# Side-chain choices in a minibinder for the cyclophilin cyp5

The target is cyp5 from Rhizopus delemar, a peptidyl-prolyl cis-trans isomerase. The site is a largely hydrophobic pocket built from strands and a short helix, rimmed by loops rich in polar and charged residues.

Target sequence: MAAKNLPKVFFDVAVNGKPSGRLTFKLFSDTVPKTAENFRALCTGEKGTGVSGKPLHYKGSHFHRIIPGFMAQGGDFTMGNGRGGESIYGHKFNDENFTLKHTGKGVLSMANAGPNTNGSQFFITFDKTPWLDGNHTVFGQLVEGNQVLEILEQHGTQSGMPTAKVEIVDCGEIKN

The binder is an 85-residue miniprotein that meets this site with its second and third helices and the loop between them.

Starting sequence: SDQEEFERLEKEIYATIKKTRAVKKLGGSKKEKAEDEKLMRKLSSLMVKMWRLINFGISPDDPNLDKMWEIFAKILKMYKELLAQ

Computed backbone of the complex, before any changes:
């Protein structure tokens, strides 16, 4: 029952400006409410401007690192290069828990620079990544758009530099 | 420094790769299975450390960045091969 009422959010993705479809995620607000709420609000943009002076909003940001067979990483809306980002709670917030595991493709998890450094950066897995369990907070799962996720993977490289600009051109919460 | 940490990780990664290849040549023994679990834990630790260093420690303009990602891809491939057994 609780899983049926979990928040859903979306990213509309463009590759070099060409619309390429929608990624839809459910967020595990029952298990990681603080982490899920951060992502949900960054999808809607409802918190306005952060302490960085930038909108707390994924819209217009891009995936700056994509590694085939591993993950696509994004959410750096302050610097765009992996050095930035900001949570709705301030610059960083603590690891909420590690209850959920990186068990397969389409897992949504927080990127970080070590313990208790969550901001806004996240990654979406292309395959299970069990070596990340206990180090990154899993908070969601892709529920629609596997074909779009495959398009993202096709634009990855071994070094992680994407072969095209993969941009979140729209995002928000899906209300039923 | 971040450069010194990379150099330490690089040495440790290559030593771990060499050990993993040697264990794989033993082929299916009880000793091999115990060593595989130990190597899986070591590879996991090294991958997490390297990923954090590259994402947040090393300058995005660092001339060694491509080499660092090549090393990461190599260790990831080895880890996935062990995991698939």
């Amino acid at each position: 029952m609780a899983a049926k009422n979990l928040p859903k959010v979306f990213f509309d993705v463009a590759v070099n400006g060409k619309p390429s479809g929608r990624l839809t995620f459910k967020l595990f607000s029952d298990t990681v409410p603080k982490t899920a709420e951060n992502f949900r609000a960054l999808c809607t943009g409802e918190k306005g401007t952060g302490v960085s002076g930038k909108p707390l909003h994924y819209k217009g940001s891009h995936f700056h690192r994509i590694i085939p067979g591993f993950m696509a990483q994004g959410g750096d809306f302050t610097m765009g290069n992996g050095r930035g980002g900001e949570s709705i709670y301030g610059h960083k917030f603590n690891d909420e828990n590690f209850t959920l595991k990186h068990t397969g493709k389409g897992v949504l998890s927080m990127a970080n620079a070590g313990p208790n450094t969550n901001g806004s950066q996240f990654f979406i897995t292309f395959d299970k990544t069990p070596w990340l369990d206990g180090n990154h907070t899993v908070f969601g799962q892709l529920v629609e758009g596997n074909q779009v996720l495959e398009i993202l993977e096709q634009h990855g490289t071994q070094s992680g530099m994407p072969t095209a600009k993969v941009e979140i051109v729209d995002c928000g919460e899906i209300k039923n | 420094s971040d450069q010194e940490e990379f150099e330490r990780l690089e040495k440790e990664i290559y030593a771990t790769i060499k050990k993993t290849r040697a264990v794989k040549k033993l082929g299916g023994s009880k000793k091999e299975k115990a060593e595989d679990e130990k190597l899986m834990r070591k590879l996991s630790s090294l991958m997490v450390k390297m990923w954090r260093l590259i994402n947040f420690g090393i300058s995005p303009d660092d001339p060694n960045l491509d080499k660092m990602w090549e090393i990461f891809a190599k260790i990831l491939k080895m880890y996935k091969e062990l995991l698939a057994q």

Every structure and outcome described here is a computational prediction, and none has been confirmed by experiment. Each step alters the best design so far and is compared with it.

## Step 1: Glu70→Gln/Ala73→Gln

Will the target be bound less tightly after Glu70→Gln/Ala73→Gln in binder helix 3?

Result: No, predicted binding is about equally tight, and the starting design stays.

Binder position 70 only grazes target Gln158, charged or not. Binder Ala73 rests against that same residue, while the longer glutamine merely brushes it and target Ile67 and Pro68. Neither new amide appears to find a firm partner.

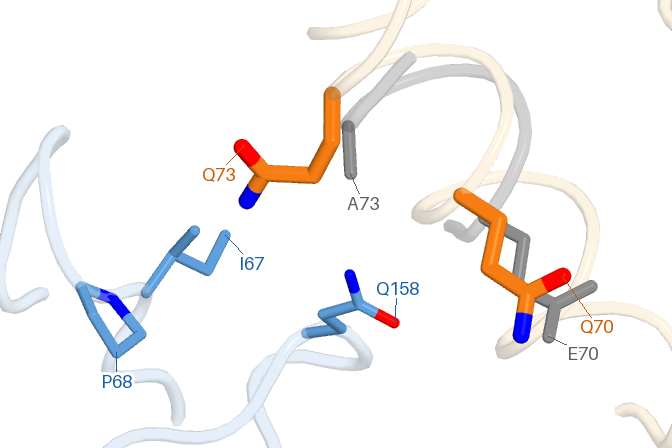
Glu70→Gln/Ala73→Gln near target Ile67, Pro68 and Gln158, with old side chains in gray, new ones in orange and target residues in blue. Here and below, any dashes link polar atoms that lie close in one sampled model; only those that persist from model to model count as bonds in the text.

## Step 2: Glu35→Lys/Leu83→Asp

Does the Glu35→Lys/Leu83→Asp variant bind more tightly than the best design so far?

Result: No; predicted binding is essentially unchanged, and neither substitution is kept.

Binder position 35, in helix 2, has no lasting contact with the target in either form. In helix 3, binder Leu83 lies against target Lys128, and aspartate replaces that packing with a salt bridge. Charge pairs near solvent often yield little, so this may be an even trade.

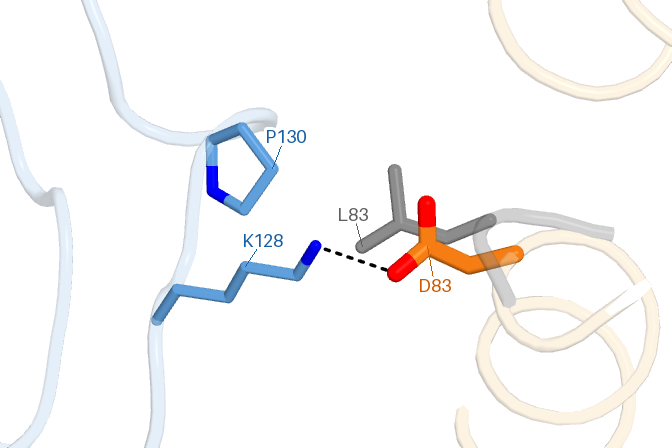
Leu83→Asp beside target Lys128 and Pro130.

## Step 3: Ser44→Tyr

Would you keep Ser44→Tyr, in binder helix 2, or drop it?

Result: Drop it; predicted binding suffers badly.

The binder's small Ser44 sits against target Trp131. With tyrosine there, the binder can no longer be placed reliably on the target, so its contacts cannot be read. A likely reason is that the large ring has no room beside the target's indole.

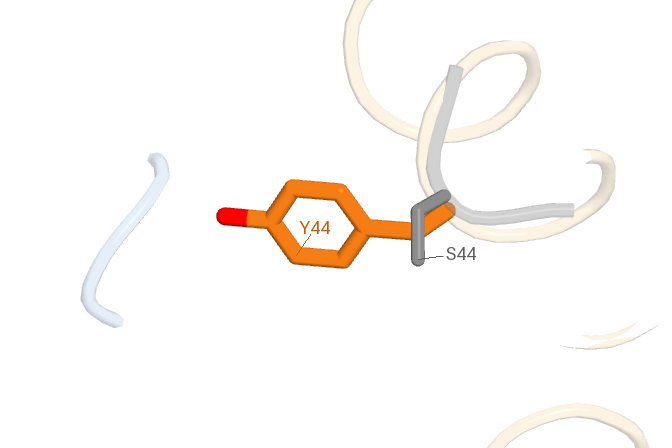
Ser44→Tyr, with the old binder superimposed on the new pose and no target residue near enough to draw.

## Step 4: Trp69→Glu/Ala73→His

Will Trp69→Glu/Ala73→His, both in helix 3, loosen the binder's hold?

Result: No, the modelled hold is about the same, and the starting design remains.

Binder Trp69 lies against target Arg65, Ile67 and Ser159, and hydrogen bonds to the serine's backbone. Glutamate gives up that bond and the isoleucine contact but forms a salt bridge with the arginine. Binder His73 adds a hydrogen bond to target Gln158, where alanine offers only packing. The polar gains plausibly offset the lost aromatic surface.

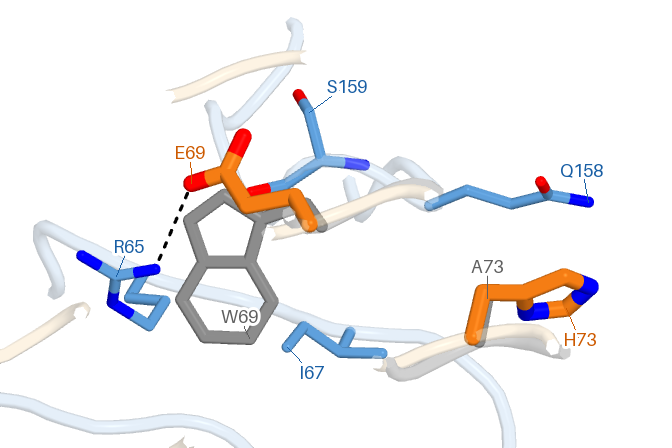
Trp69→Glu/Ala73→His among target Arg65, Ile67, Gln158 and Ser159.

## Step 5: Trp69→Phe/Leu76→Val

Does Trp69→Phe/Leu76→Val, which shrinks two helix 3 side chains, make the binder grip more tightly?

Result: No; predicted binding is weaker, and the pair is set aside.

Binder Phe69 keeps the tryptophan's packing partners but cannot hydrogen bond to the backbone of target Ser159. Binder Leu76 touches target Phe70 and Trp131, whereas valine here reaches only the latter. The backbone hydrogen bond from binder Ile58 to target Arg83 also goes. This step alone cannot tell us which substitution is responsible.

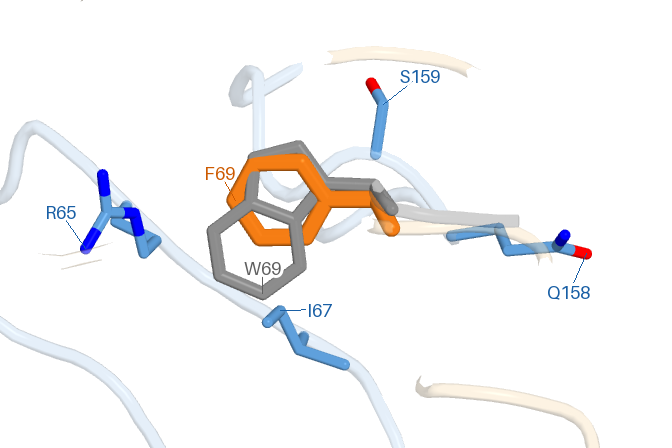
Trp69→Phe near target Arg65, Ile67, Gln158 and Ser159.

## Step 6: Pro60→Asp

Would you keep or drop Pro60→Asp, in the binder's connecting loop?

Result: Either way; computed binding hardly shifts, so proline stays.

Binder Pro60 skims target Asn81 and Arg83. Aspartate settles against the asparagine and hydrogen bonds to it, while binder Asn55 loses its bond to target Gln73. A new hydrogen bond need not be a net gain, since both partners give up water to form it.

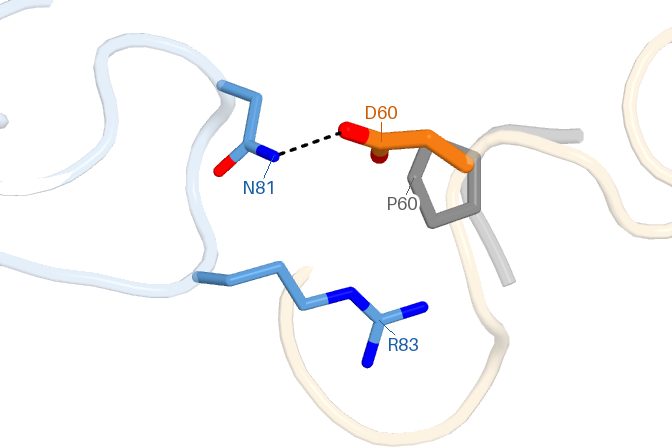
Pro60→Asp beside target Asn81 and Arg83.

## Step 7: Trp69→Phe

Will the target be bound less tightly after Trp69→Phe alone?

Result: No, about equally tightly in the prediction, and tryptophan is retained.

The smaller ring still covers target Arg65, Ile67 and Ser159, so the indole's hydrogen bond looks dispensable. This implicates Leu76→Val in the loss at step 5, either by itself in that design or in combination with binder Phe69.

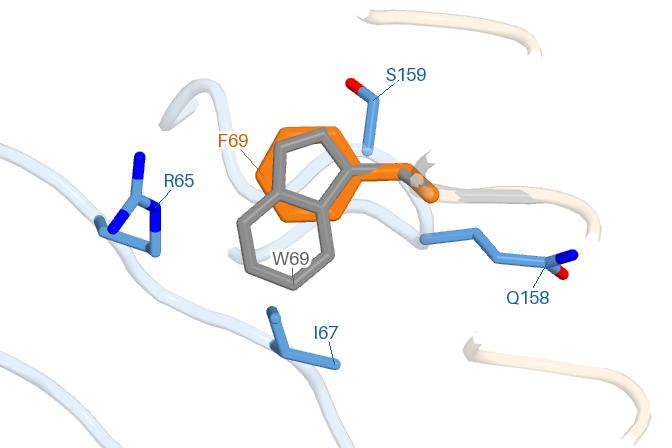
Trp69→Phe with target Arg65, Ile67, Gln158 and Ser159.

## Step 8: Trp51→Phe/Asn55→Ser

Does the helix 2 variant Trp51→Phe/Asn55→Ser bind more tightly than the best design so far?

Result: Yes, it is predicted to bind far more tightly, and both substitutions are carried forward.

Binder Trp51 fills the pocket formed by target Phe70, Met71, Phe123, Leu132 and His136. Phenylalanine loses target Met71 and Phe123 but picks up Trp131. Binder Asn55 hydrogen bonds to target Arg65 and Gln73, while serine only brushes target Gln73 and Gly82.

Nearby, binder Arg52 gains hydrogen bonds to target Asn112 and the backbone of Asn135, and binder Val48 reaches target Leu132. Less bulk may let the helix seat better, though we cannot yet credit either substitution.

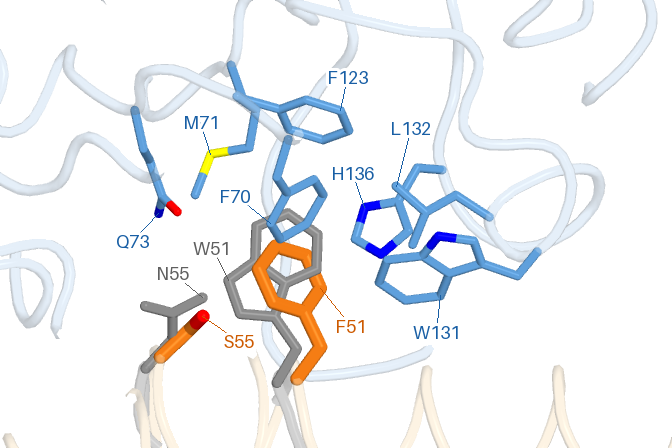
Trp51→Phe/Asn55→Ser among target Phe70, Met71, Gln73, Phe123, Trp131, Leu132 and His136.

## Step 9: Phe51→Trp

Would you keep or drop Phe51→Trp, which returns the larger ring to the binder?

Result: Keep it; predicted binding improves slightly.

Tryptophan regains target Met71 and Phe123 while holding all the phenylalanine's partners, perhaps filling the pocket a little better. The design now differs from the start only by Asn55→Ser, so that substitution accounts for the large gain. Apparently a small side chain here is worth more than the asparagine's hydrogen bonds.

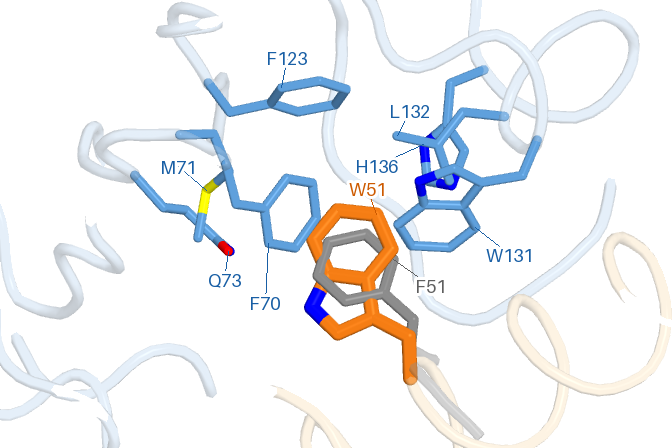
Phe51→Trp among target Phe70, Met71, Gln73, Phe123, Trp131, Leu132 and His136.

## Step 10: Asp66→Asn

Will the target be held less tightly after Asp66→Asn in binder helix 3?

Result: No, the expected hold is much the same, and aspartate stays.

Either side chain makes only glancing contact with target Ser159. With so little engagement in this design, removing the charge seems to matter little.

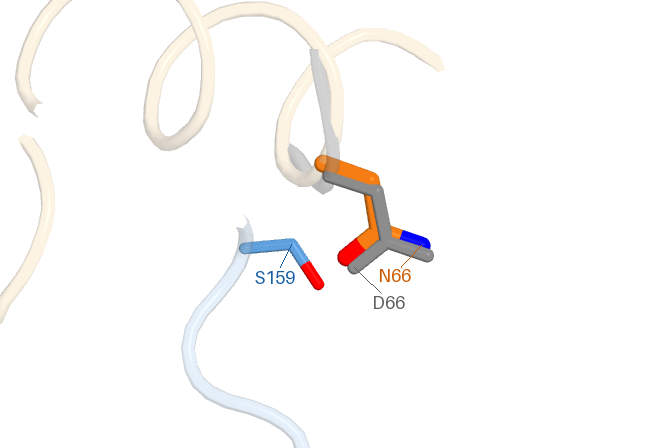
Asp66→Asn beside target Ser159.

## Step 11: Arg52→Asn/Ile58→Trp

Does the Arg52→Asn/Ile58→Trp variant bind more tightly than the best design so far?

Result: No; modelled binding is weaker, and neither substitution is kept.

In helix 2, binder Arg52 hydrogen bonds to target Asn112 and lies along Ala113 and Gly114. The shorter asparagine retains only the alanine contact. In the binder's loop, position 58 bonds to target Arg83 through its backbone with either side chain. Lost reach at position 52 is a reasonable explanation, but the bulky tryptophan could contribute too.

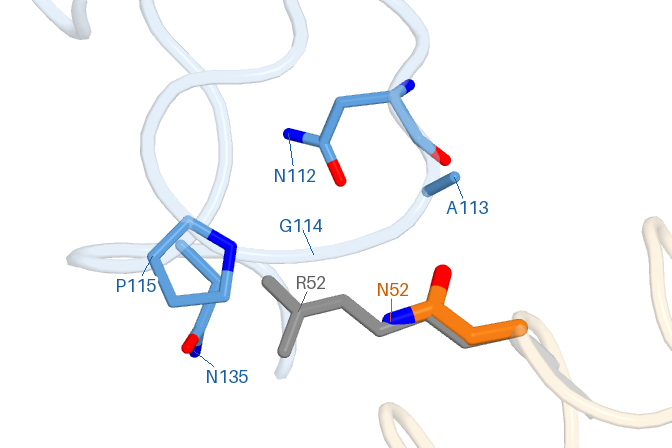
Arg52→Asn near target Asn112, Ala113, Gly114, Pro115 and Asn135.

## Step 12: Lys80→Leu

Would you keep Lys80→Leu, late in binder helix 3, or drop it?

Result: Drop it; predicted binding falls sharply.

Binder Lys80 forms a salt bridge with target Asp127 and a hydrogen bond to the backbone of target Gly69. Leucine can make neither and scarcely reaches target Lys128. The lysine's charged tip probably anchors this end of the helix between two target loops.

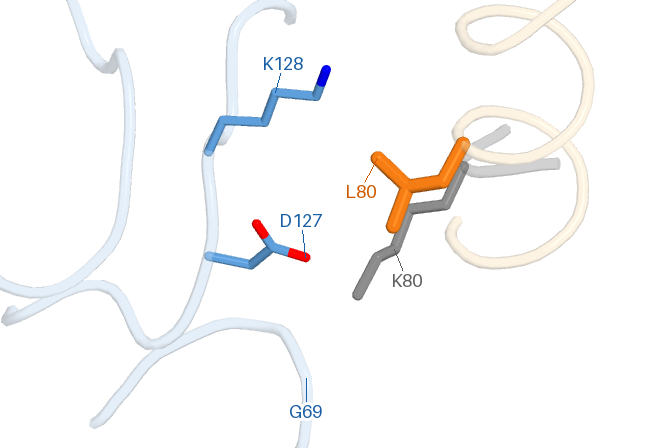
Lys80→Leu near target Gly69, Asp127 and Lys128.

## Step 13: Trp51→Phe/Phe72→Leu

Will the target be bound less tightly after Trp51→Phe/Phe72→Leu?

Result: No, more tightly in the prediction, making this the best design so far.

Binder Phe51 keeps the tryptophan's pocket partners except target Met71. In helix 3, binder Phe72 leans on target Phe70 and Trp131, whereas leucine just grazes the former. Meanwhile, binder Arg52 and Phe56 gain packing against target Asn112 and Ala111, respectively.

This design differs from that of step 8 only by Phe72→Leu and ranks above it, so leucine earns the credit, at least alongside binder Phe51. Its own contacts do not explain the gain; it may give its neighbours room to settle.

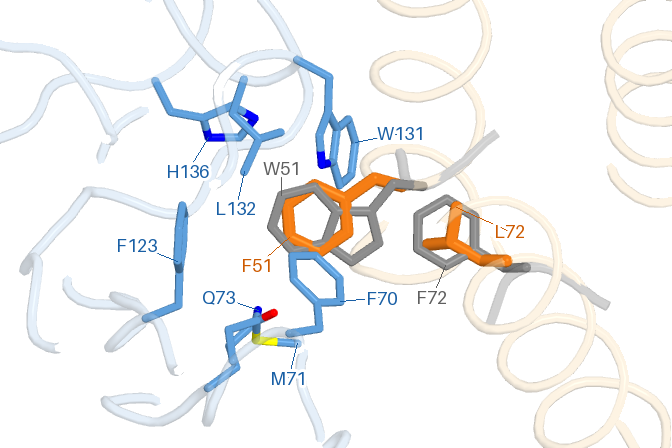
Trp51→Phe/Phe72→Leu among target Phe70, Met71, Gln73, Phe123, Trp131, Leu132 and His136.

## Step 14: Leu76→Val

Does Leu76→Val, in binder helix 3, give tighter binding than the best design so far?

Result: Yes, predicted binding is slightly tighter, and valine is kept.

Like leucine, valine now touches both target Phe70 and Trp131, and binder Tyr79 gains contact with target Pro130. Recall that in step 5 valine misses target Phe70 and the variant fares worse. The binder now differs from that variant at positions 51, 55, 69 and 72, which suggests that valine's worth depends on its surroundings.

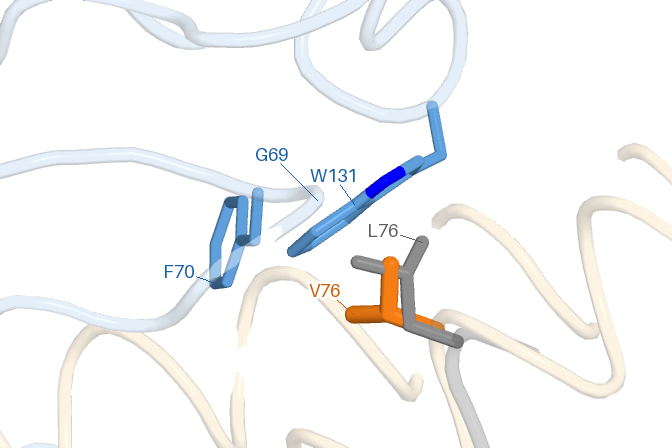
Leu76→Val beside target Gly69, Phe70 and Trp131.

## What this target wants from a binder

The best design overall carries Trp51→Phe/Asn55→Ser/Phe72→Leu/Leu76→Val. It is predicted to bind far better than the start, with a confidently modelled interface.

Final sequence: SDQEEFERLEKEIYATIKKTRAVKKLGGSKKEKAEDEKLMRKLSSLMVKMFRLISFGISPDDPNLDKMWEILAKIVKMYKELLAQ

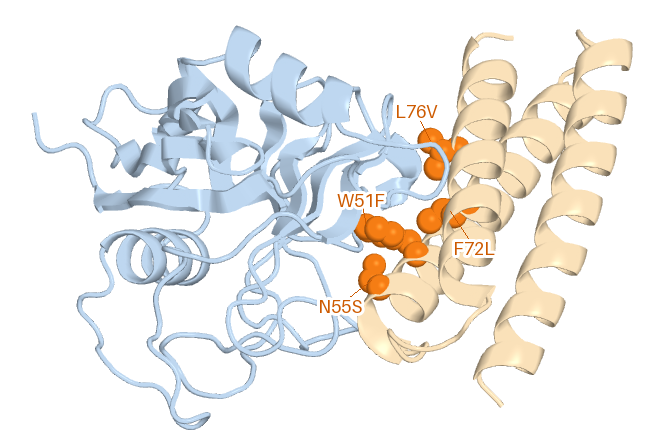
The final complex, with the target in pale blue, the binder in pale orange and side chains that differ from the start as orange spheres.

The predictions favor an aromatic ring at binder position 51, either phenylalanine or tryptophan, in the pocket lined by target Phe70, Phe123, Leu132 and His136. Around it they favor modest size: serine at binder position 55, leucine at 72 and, in that setting, marginally valine at 76. Binder Ser44, Met47, Val48 and Tyr79 help enclose target Trp131, while binder Phe56 covers the target loop from Ala111 to Ala113.

At the rim, they favor long, positive side chains: binder Lys80 for target Asp127 and Gly69 and, less certainly, binder Arg52 for target Asn112. Binder positions 60, 66, 69, 70, 73 and 83 appear more tolerant, and added polar contacts there bring no clear predicted gain.

They argue against a bulky ring at binder position 44, a hydrophobic replacement for binder Lys80, and shortening binder position 76 where it would lose touch with target Phe70.